The binding site on this GrlR family regulatory protein from Herbaspirillum poses a mixed chemical problem. Its strands and loops expose aromatic and aliphatic side chains next to charged ones, so a binder must cover nonpolar surface without stranding polar groups away from water. All structures and outcomes here are computed, and no affinity measurement backs them.

Target sequence: MKDGFYKVAFHALQPGSGGVVVLRDGQVQGADPQFLYSGSLTQSGDNLSASLTIAGYVPGATSVFGTGGNKFQLQVTGKASGSGFQLSGNSPVPGQPPIQIHGTLIAQLPL

Starting design, a 72-residue minibinder: QQNRSVEELKALLAEAAADYRRNVGPVDEGYPSDRMVKFFARYIRKYLPDQSDEDLREIVRFLLIMRRVQQQ

Backbone model:
Amino acid sequence: MKDGFYKVAFHALQPGSGGVVVLRDGQVQGADPQFLYSGSLTQSGDNLSASLTIAGYVPGATSVFGTGGNKFQLQVTGKASGSGFQLSGNSPVPGQPPIQIHGTLIAQLPL
Amino acid sequence: QQNRSVEELKALLAEAAADYRRNVGPVDEGYPSDRMVKFFARYIRKYLPDQSDEDLREIVRFLLIMRRVQQQ
């Protein structure tokens, strides 16, 4: 995958507004209206794997899983495709459907 | 050696925040408003000349959120 800024969309139990992430040297940083994302992403061929820490940064933050603004982890896997990616992973809440994440490159690094 | 685009973006955000406070009003503490994002985008456009207005604004919103968090 190219290093850059990606627009991301989330599909889970509750709708999310989506956010932006920056990918640089296998490191992920991102934000949406309520949560910060941080972690790492690895790639083997077209296969992607990411380990993310998700933390609320506003009072009353509520995740797409219906959880409060507590800090939690996500493990996601998927595929790179063109200038984007698709990832999925288990919800941190047992019994919920998996989260689906779609990303599209909007600016390549270095600028 | 020429990774100054990150440092330049931070400097531009600081300059834009000072101008915003002078000419428009206080910088929002919550999720950045569309008005604030559009104002800040004028300072960032030269580093992202080819992106649509929508994509530029999304990147600016992200940078503003990250800047606020770093000040904590």

Helix 3 of the binder makes most of the starting interface. Its I59, F62 and L63 pack around target F5, its I65 and V69 reach target A31, L36 and Y57, and its E54 and D55 form salt bridges with target K7. Nearby, binder Q51 hydrogen-bonds to the backbone of target I106, while binder L9 and L48 meet target L111. Each mutant of the binder is compared with the baseline, the best design up to that point.

The E58D, F62Y mutant outperforms the starting design in silico. Both mutations lie in helix 3. Binder E58 only grazes target V20, whereas the shorter D58 forms a salt bridge with target K7. Y62 keeps the phenylalanine's packing against target F5, V20, V22, Q29 and G30, though not A31. Either the new charge pair or the new ring could be responsible, and both enter the baseline.

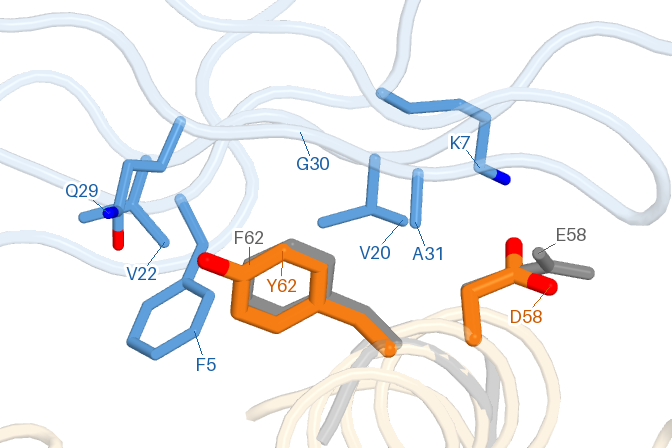
F62Y and E58D near target F5, K7, V20 and V22, with old side chains in gray, new ones in orange and target residues in blue. Dashes in these pictures mark polar contacts in a single prediction; the text counts only contacts that most of the models share.

With Y62A, predicted binding is weaker. Alanine still touches target F5 and V20 but gives up V22, Q29 and G30, and binder I65 loses target Y57. Contacts gained elsewhere, including binder M66 on target V22, do not compensate. A methyl group is probably too small to cover this stretch of strand, so Y62 stays.

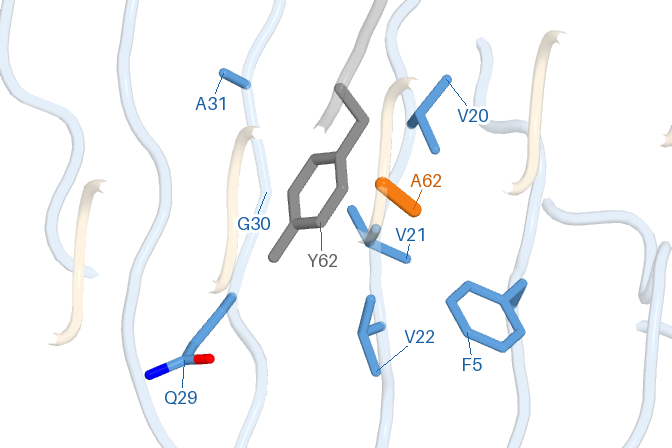
Y62A with target F5, V20, V22, Q29 and G30.

The N3Q, D55N mutant is predicted to bind more weakly. In helix 1, N3 brushes target R24 and P110, while Q3 has no lasting contact. In helix 3, N55 packs against target I106 just as D55 does in the baseline. Removing a negative charge near target K7 may be the cost, but the two mutations cannot be separated, and neither is kept.

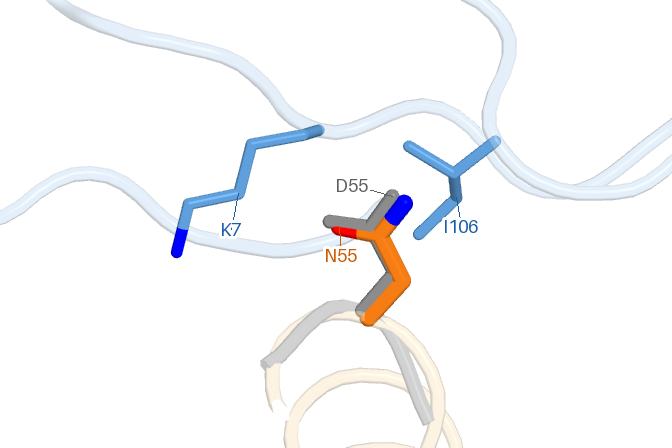
D55N with target K7 and I106.

Combining Y47F and I65L makes the modelled interaction much weaker. Position 47, in helix 2, skims target L111 with either ring, and L65 meets target A31 and Y57 as I65 does. The contacts do not explain so large a drop. The lost hydroxyl or the altered branching could matter, and the pair is discarded.

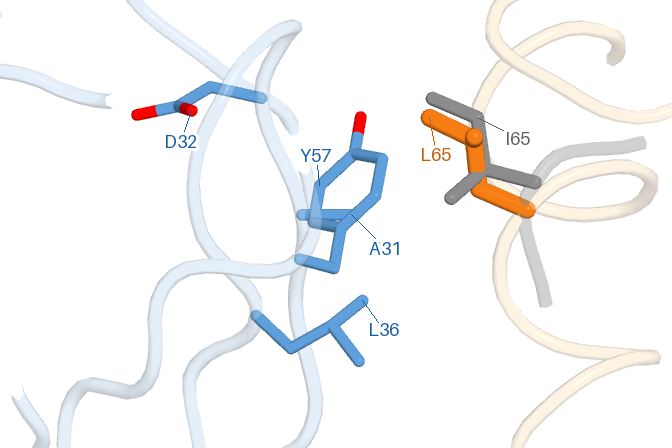
I65L with target A31, D32, L36 and Y57.

R68K leaves predicted binding about the same. Neither basic side chain engages the target steadily from this position in helix 3, so the exchange has little to disturb. The baseline retains arginine.

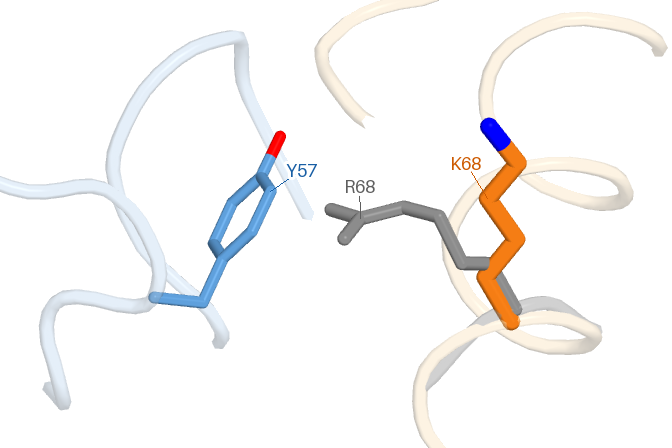
R68K with target Y57.

The S5D, R68V mutant also performs on a par with the baseline in silico. In helix 1, D5 picks up packing against target P110 that serine lacks, while V68 remains as detached as arginine. The extra contact brings no evident benefit, and neither mutation is carried forward.

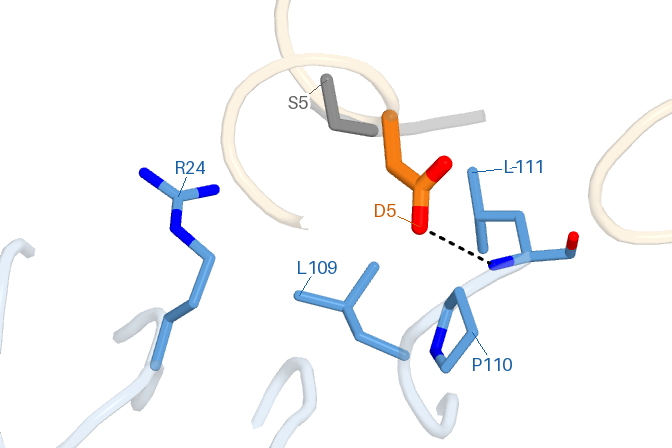
S5D with target R24, L109, P110 and L111.

Pairing Y31F with D58S makes little difference to the modelled interaction. Either ring at binder loop position 31 rests on target P33. S58 gives up the salt bridge and only lightly touches target K7 and V20. Unless F31 offsets a loss, that bridge appears dispensable, which cautions against crediting D58 alone for the earlier gain. The baseline stands.

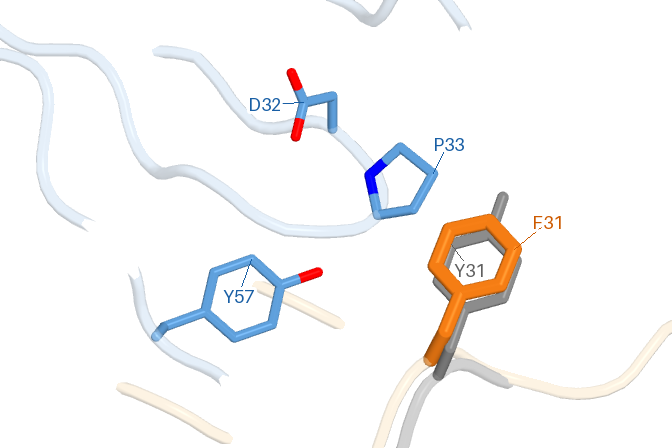
Y31F with target D32, P33 and Y57.

For D50N, predicted binding is essentially unchanged. This loop residue has no persistent target contact as either acid or amide, which suggests that its charge matters little here. D50 remains.

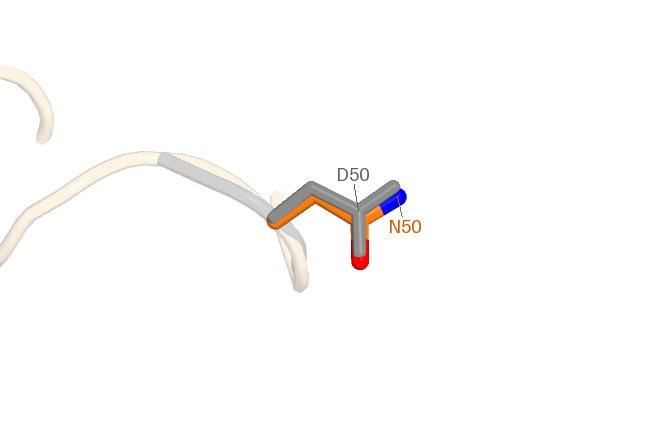
D50N, with no target residue close enough to draw.

The S5K, Q51Y mutant underperforms in silico. Y51 still packs against target A107 but lacks the hydrogen bond from the glutamine to the backbone of target I106. K5 gains contact with target L111 as binder L9 loses it, and a few other packing contacts appear. A rigid ring plausibly cannot replace the flexible amide, although K5 may share the blame. Both mutations are dropped.

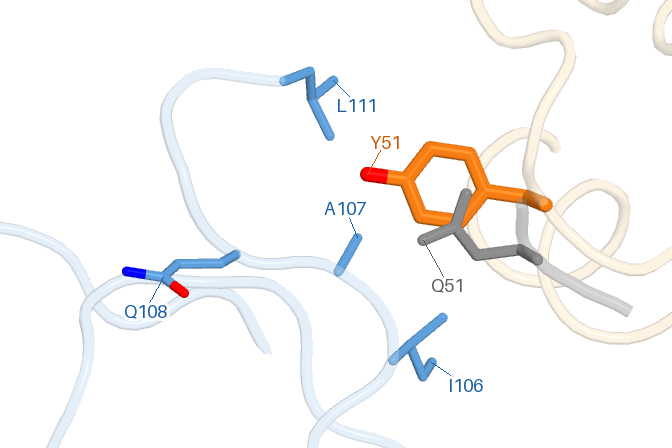
Q51Y with target I106, A107, Q108 and L111.

With L9M and I59M together, the modelled interaction gets weaker. M9 in helix 1 keeps target L111, and M59 in helix 3 adds target A107 to its existing partners F5 and I106. The contacts show no obvious defect. Flexible methionines may cost more to immobilize than the branched residues, which stay in the baseline.

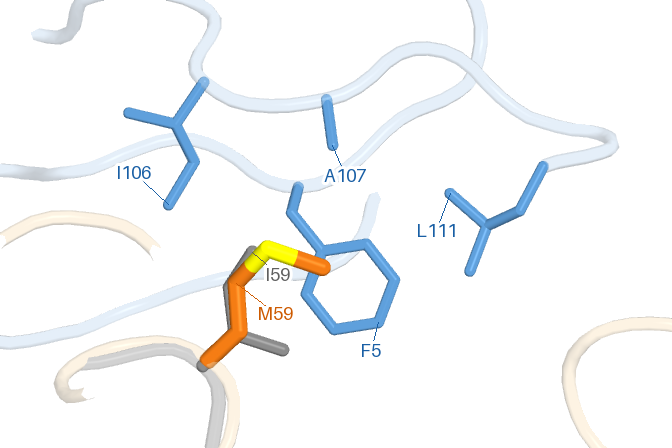
I59M with target F5, I106, A107 and L111.

The G30R, R68Y mutant is predicted to bind more tightly. Neither original residue contacts the target steadily, but binder R30 now packs from its loop against target V58, and Y68 packs against target Y57. Elsewhere, binder Y62 gains a hydrogen bond to the backbone of target Q29, binder N3 reaches target R24 and binder I65 reaches target D32, while binder Y31 leaves target P33. Covering this target loop with an aromatic ring and the long stem of arginine is a likely benefit, though neither mutation is tested alone. This mutant becomes the baseline.

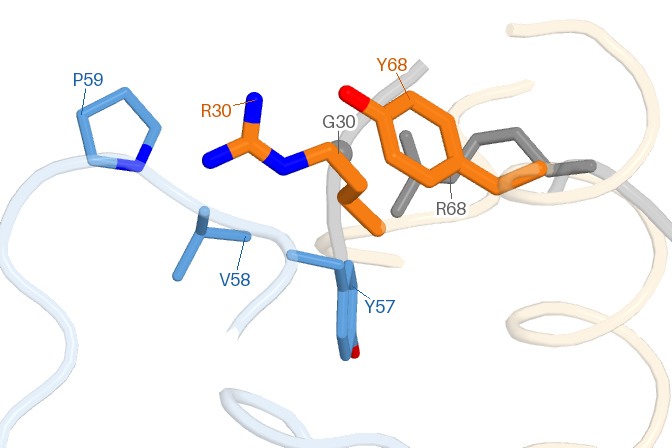
G30R and R68Y with target Y57, V58 and P59.

I65K weakens predicted binding. Lysine packs against the same target residues, A31, D32 and Y57, but forms no salt bridge with D32, and binder Y68 and V69 both lose target Y57. A restored bridge between binder D55 and target K7 does not make up the difference. The charged side chain seems to unsettle a nonpolar cluster, so I65 is retained.

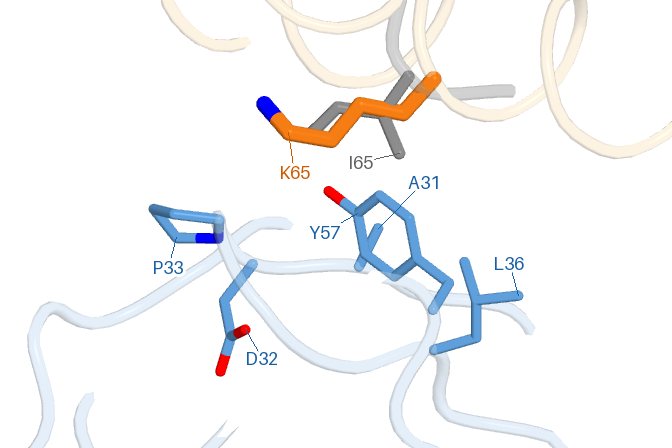
I65K with target A31, D32, P33, L36 and Y57.

The D58T, Y62H mutant underperforms the baseline in silico. T58 trades the salt bridge for packing against target K7 and I106. H62 keeps target F5, V20 and G30 but loses V22, A31 and the hydrogen bond to Q29, while binder I65 shifts from target A31 and Y57 to P33. Given the results for D58S and Y62A, the smaller, more polar ring is the likelier cause. Neither mutation is adopted.

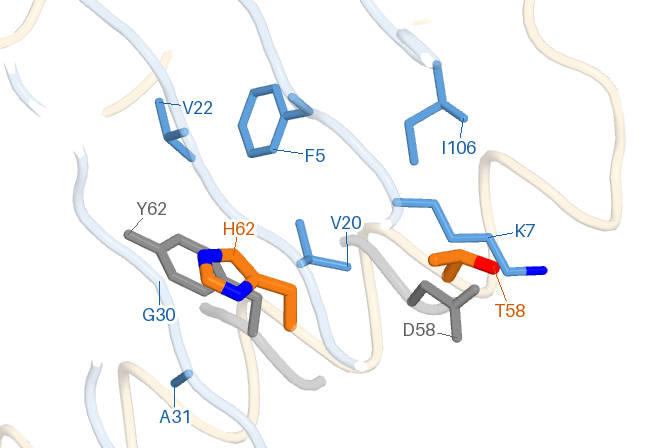
Y62H and D58T with target F5, K7, V20, V22 and I106.

N3G has little effect on predicted binding. Binder N3 packs against target R24, whereas glycine merely skirts target P110 and L111. The contact at the start of helix 1 therefore looks peripheral, and the baseline is unchanged.

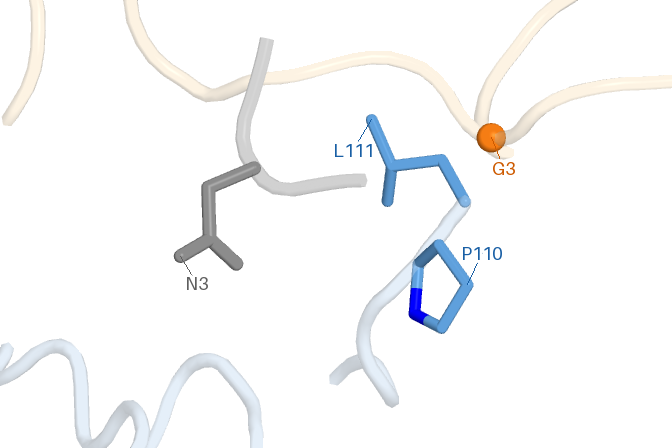
N3G with target P110 and L111, the old binder overlaid on the new pose.

For D55G with V69M, the modelled interaction is weaker. G55 has only slight contact with target I106, and binder Q51 loses its hydrogen bond to that residue's backbone. M69 preserves the valine's packing against target L36 and Y57. Glycine may loosen helix 3 as well as remove a charge, but a cost from methionine cannot be excluded. Both are set aside.

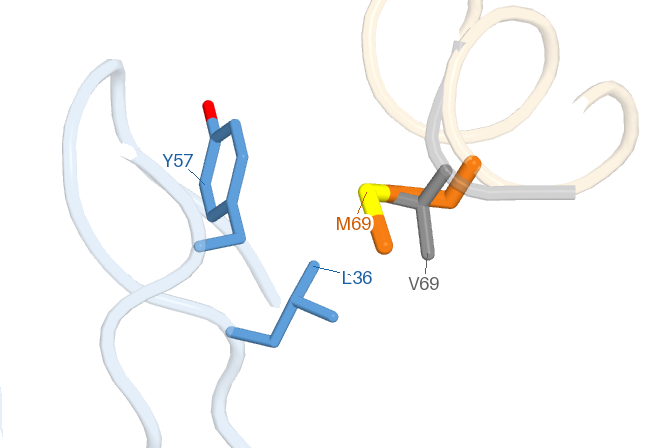
V69M with target L36 and Y57.

The I59Q mutant is predicted to bind far more weakly. Binder I59 sits against target F5 and I106, and with glutamine no reliable binding arrangement emerges, so new contacts cannot be assigned. Burying an amide between nonpolar side chains would sacrifice its hydrogen bonds to water, a plausible reason for the loss. Isoleucine stays.

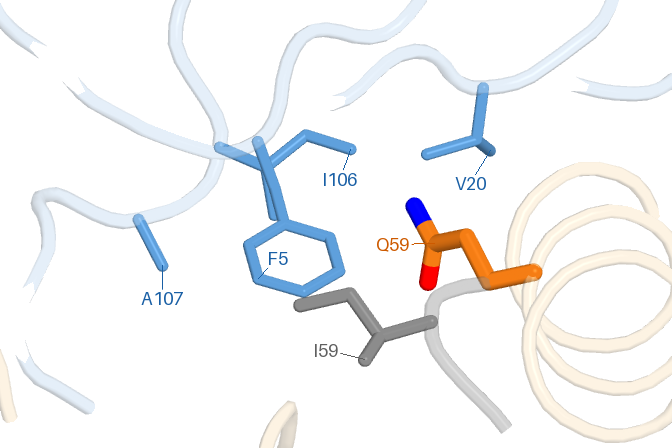
I59Q with target F5, V20, I106 and A107.

With L64I, predicted binding is stronger. Neither residue makes a stable target contact from this position in helix 3, so the contacts offer no explanation. An effect on the binder's own packing is possible. I64 joins the baseline.

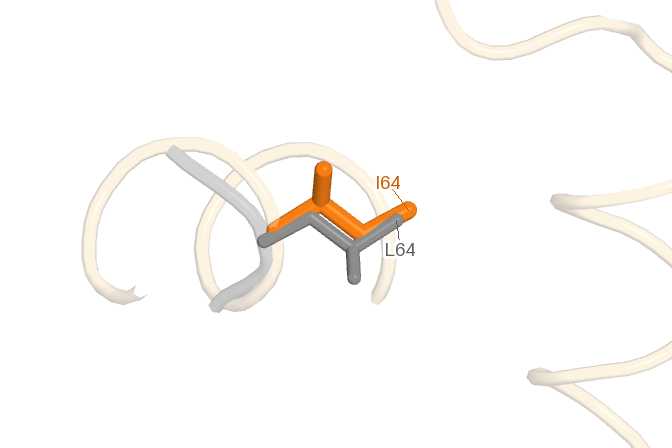
L64I, with no target residue near enough to show.

The V6I, L48I mutant underperforms in silico. In helix 1, V6 packs against target F5 and L109, whereas the larger I6 meets F5 and V22, and binder L9 loses F5. Loop position 48 touches target L111 with either side chain. The added methyl group at position 6 may displace helix 1, although I48 could also contribute. Neither mutation is kept.

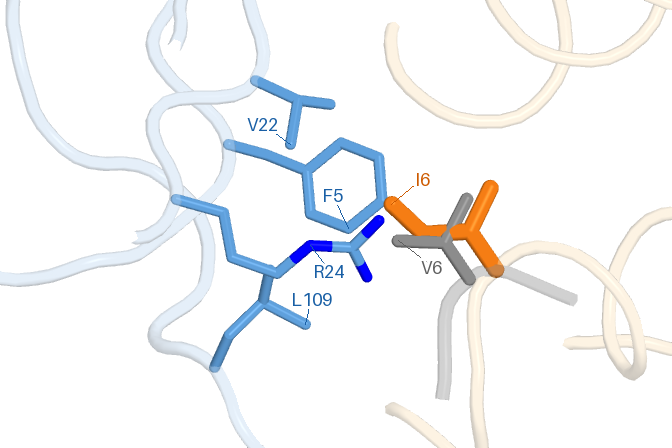
V6I with target F5, V22, R24 and L109.

The best design overall carries G30R, E58D, F62Y, L64I and R68Y. It far outperforms the starting design in silico, and its interface is predicted with confidence.

Final design: QQNRSVEELKALLAEAAADYRRNVGPVDERYPSDRMVKFFARYIRKYLPDQSDEDLRDIVRYLIIMRYVQQQ

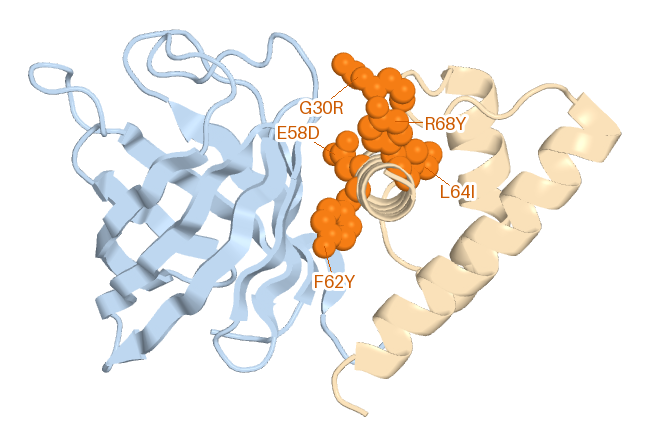
The whole final complex, with the target in pale blue, the binder in pale orange and side chains that differ from the start as orange spheres.

For this target, the predictions favor a nonpolar core presented by helix 3. The clearest requirements are a hydrophobic side chain at binder position 59, preferably isoleucine, against target F5 and I106, and a large aromatic ring at position 62 across target F5, V20 and V22, where tyrosine can also hydrogen-bond to the Q29 backbone. Binder I65, Y68 and V69 gather around target Y57, with binder R30 on target V58, while binder V6, L9 and L48 cover target F5, L109 and L111.

At the polar rim, the favored design keeps binder Q51 on the backbone of target I106 and acidic residues near target K7, although the salt bridge from D58 appears optional. Binder positions 3 and 50 tolerate the changes tried, and isoleucine is preferred at 64 despite lying off the interface. The predictions argue against a polar residue at 59, a small one at 62 and lysine at 65. They also discourage assuming that similar hydrophobic residues are interchangeable, since several conservative pairs of mutations keep most of their contacts yet weaken predicted binding.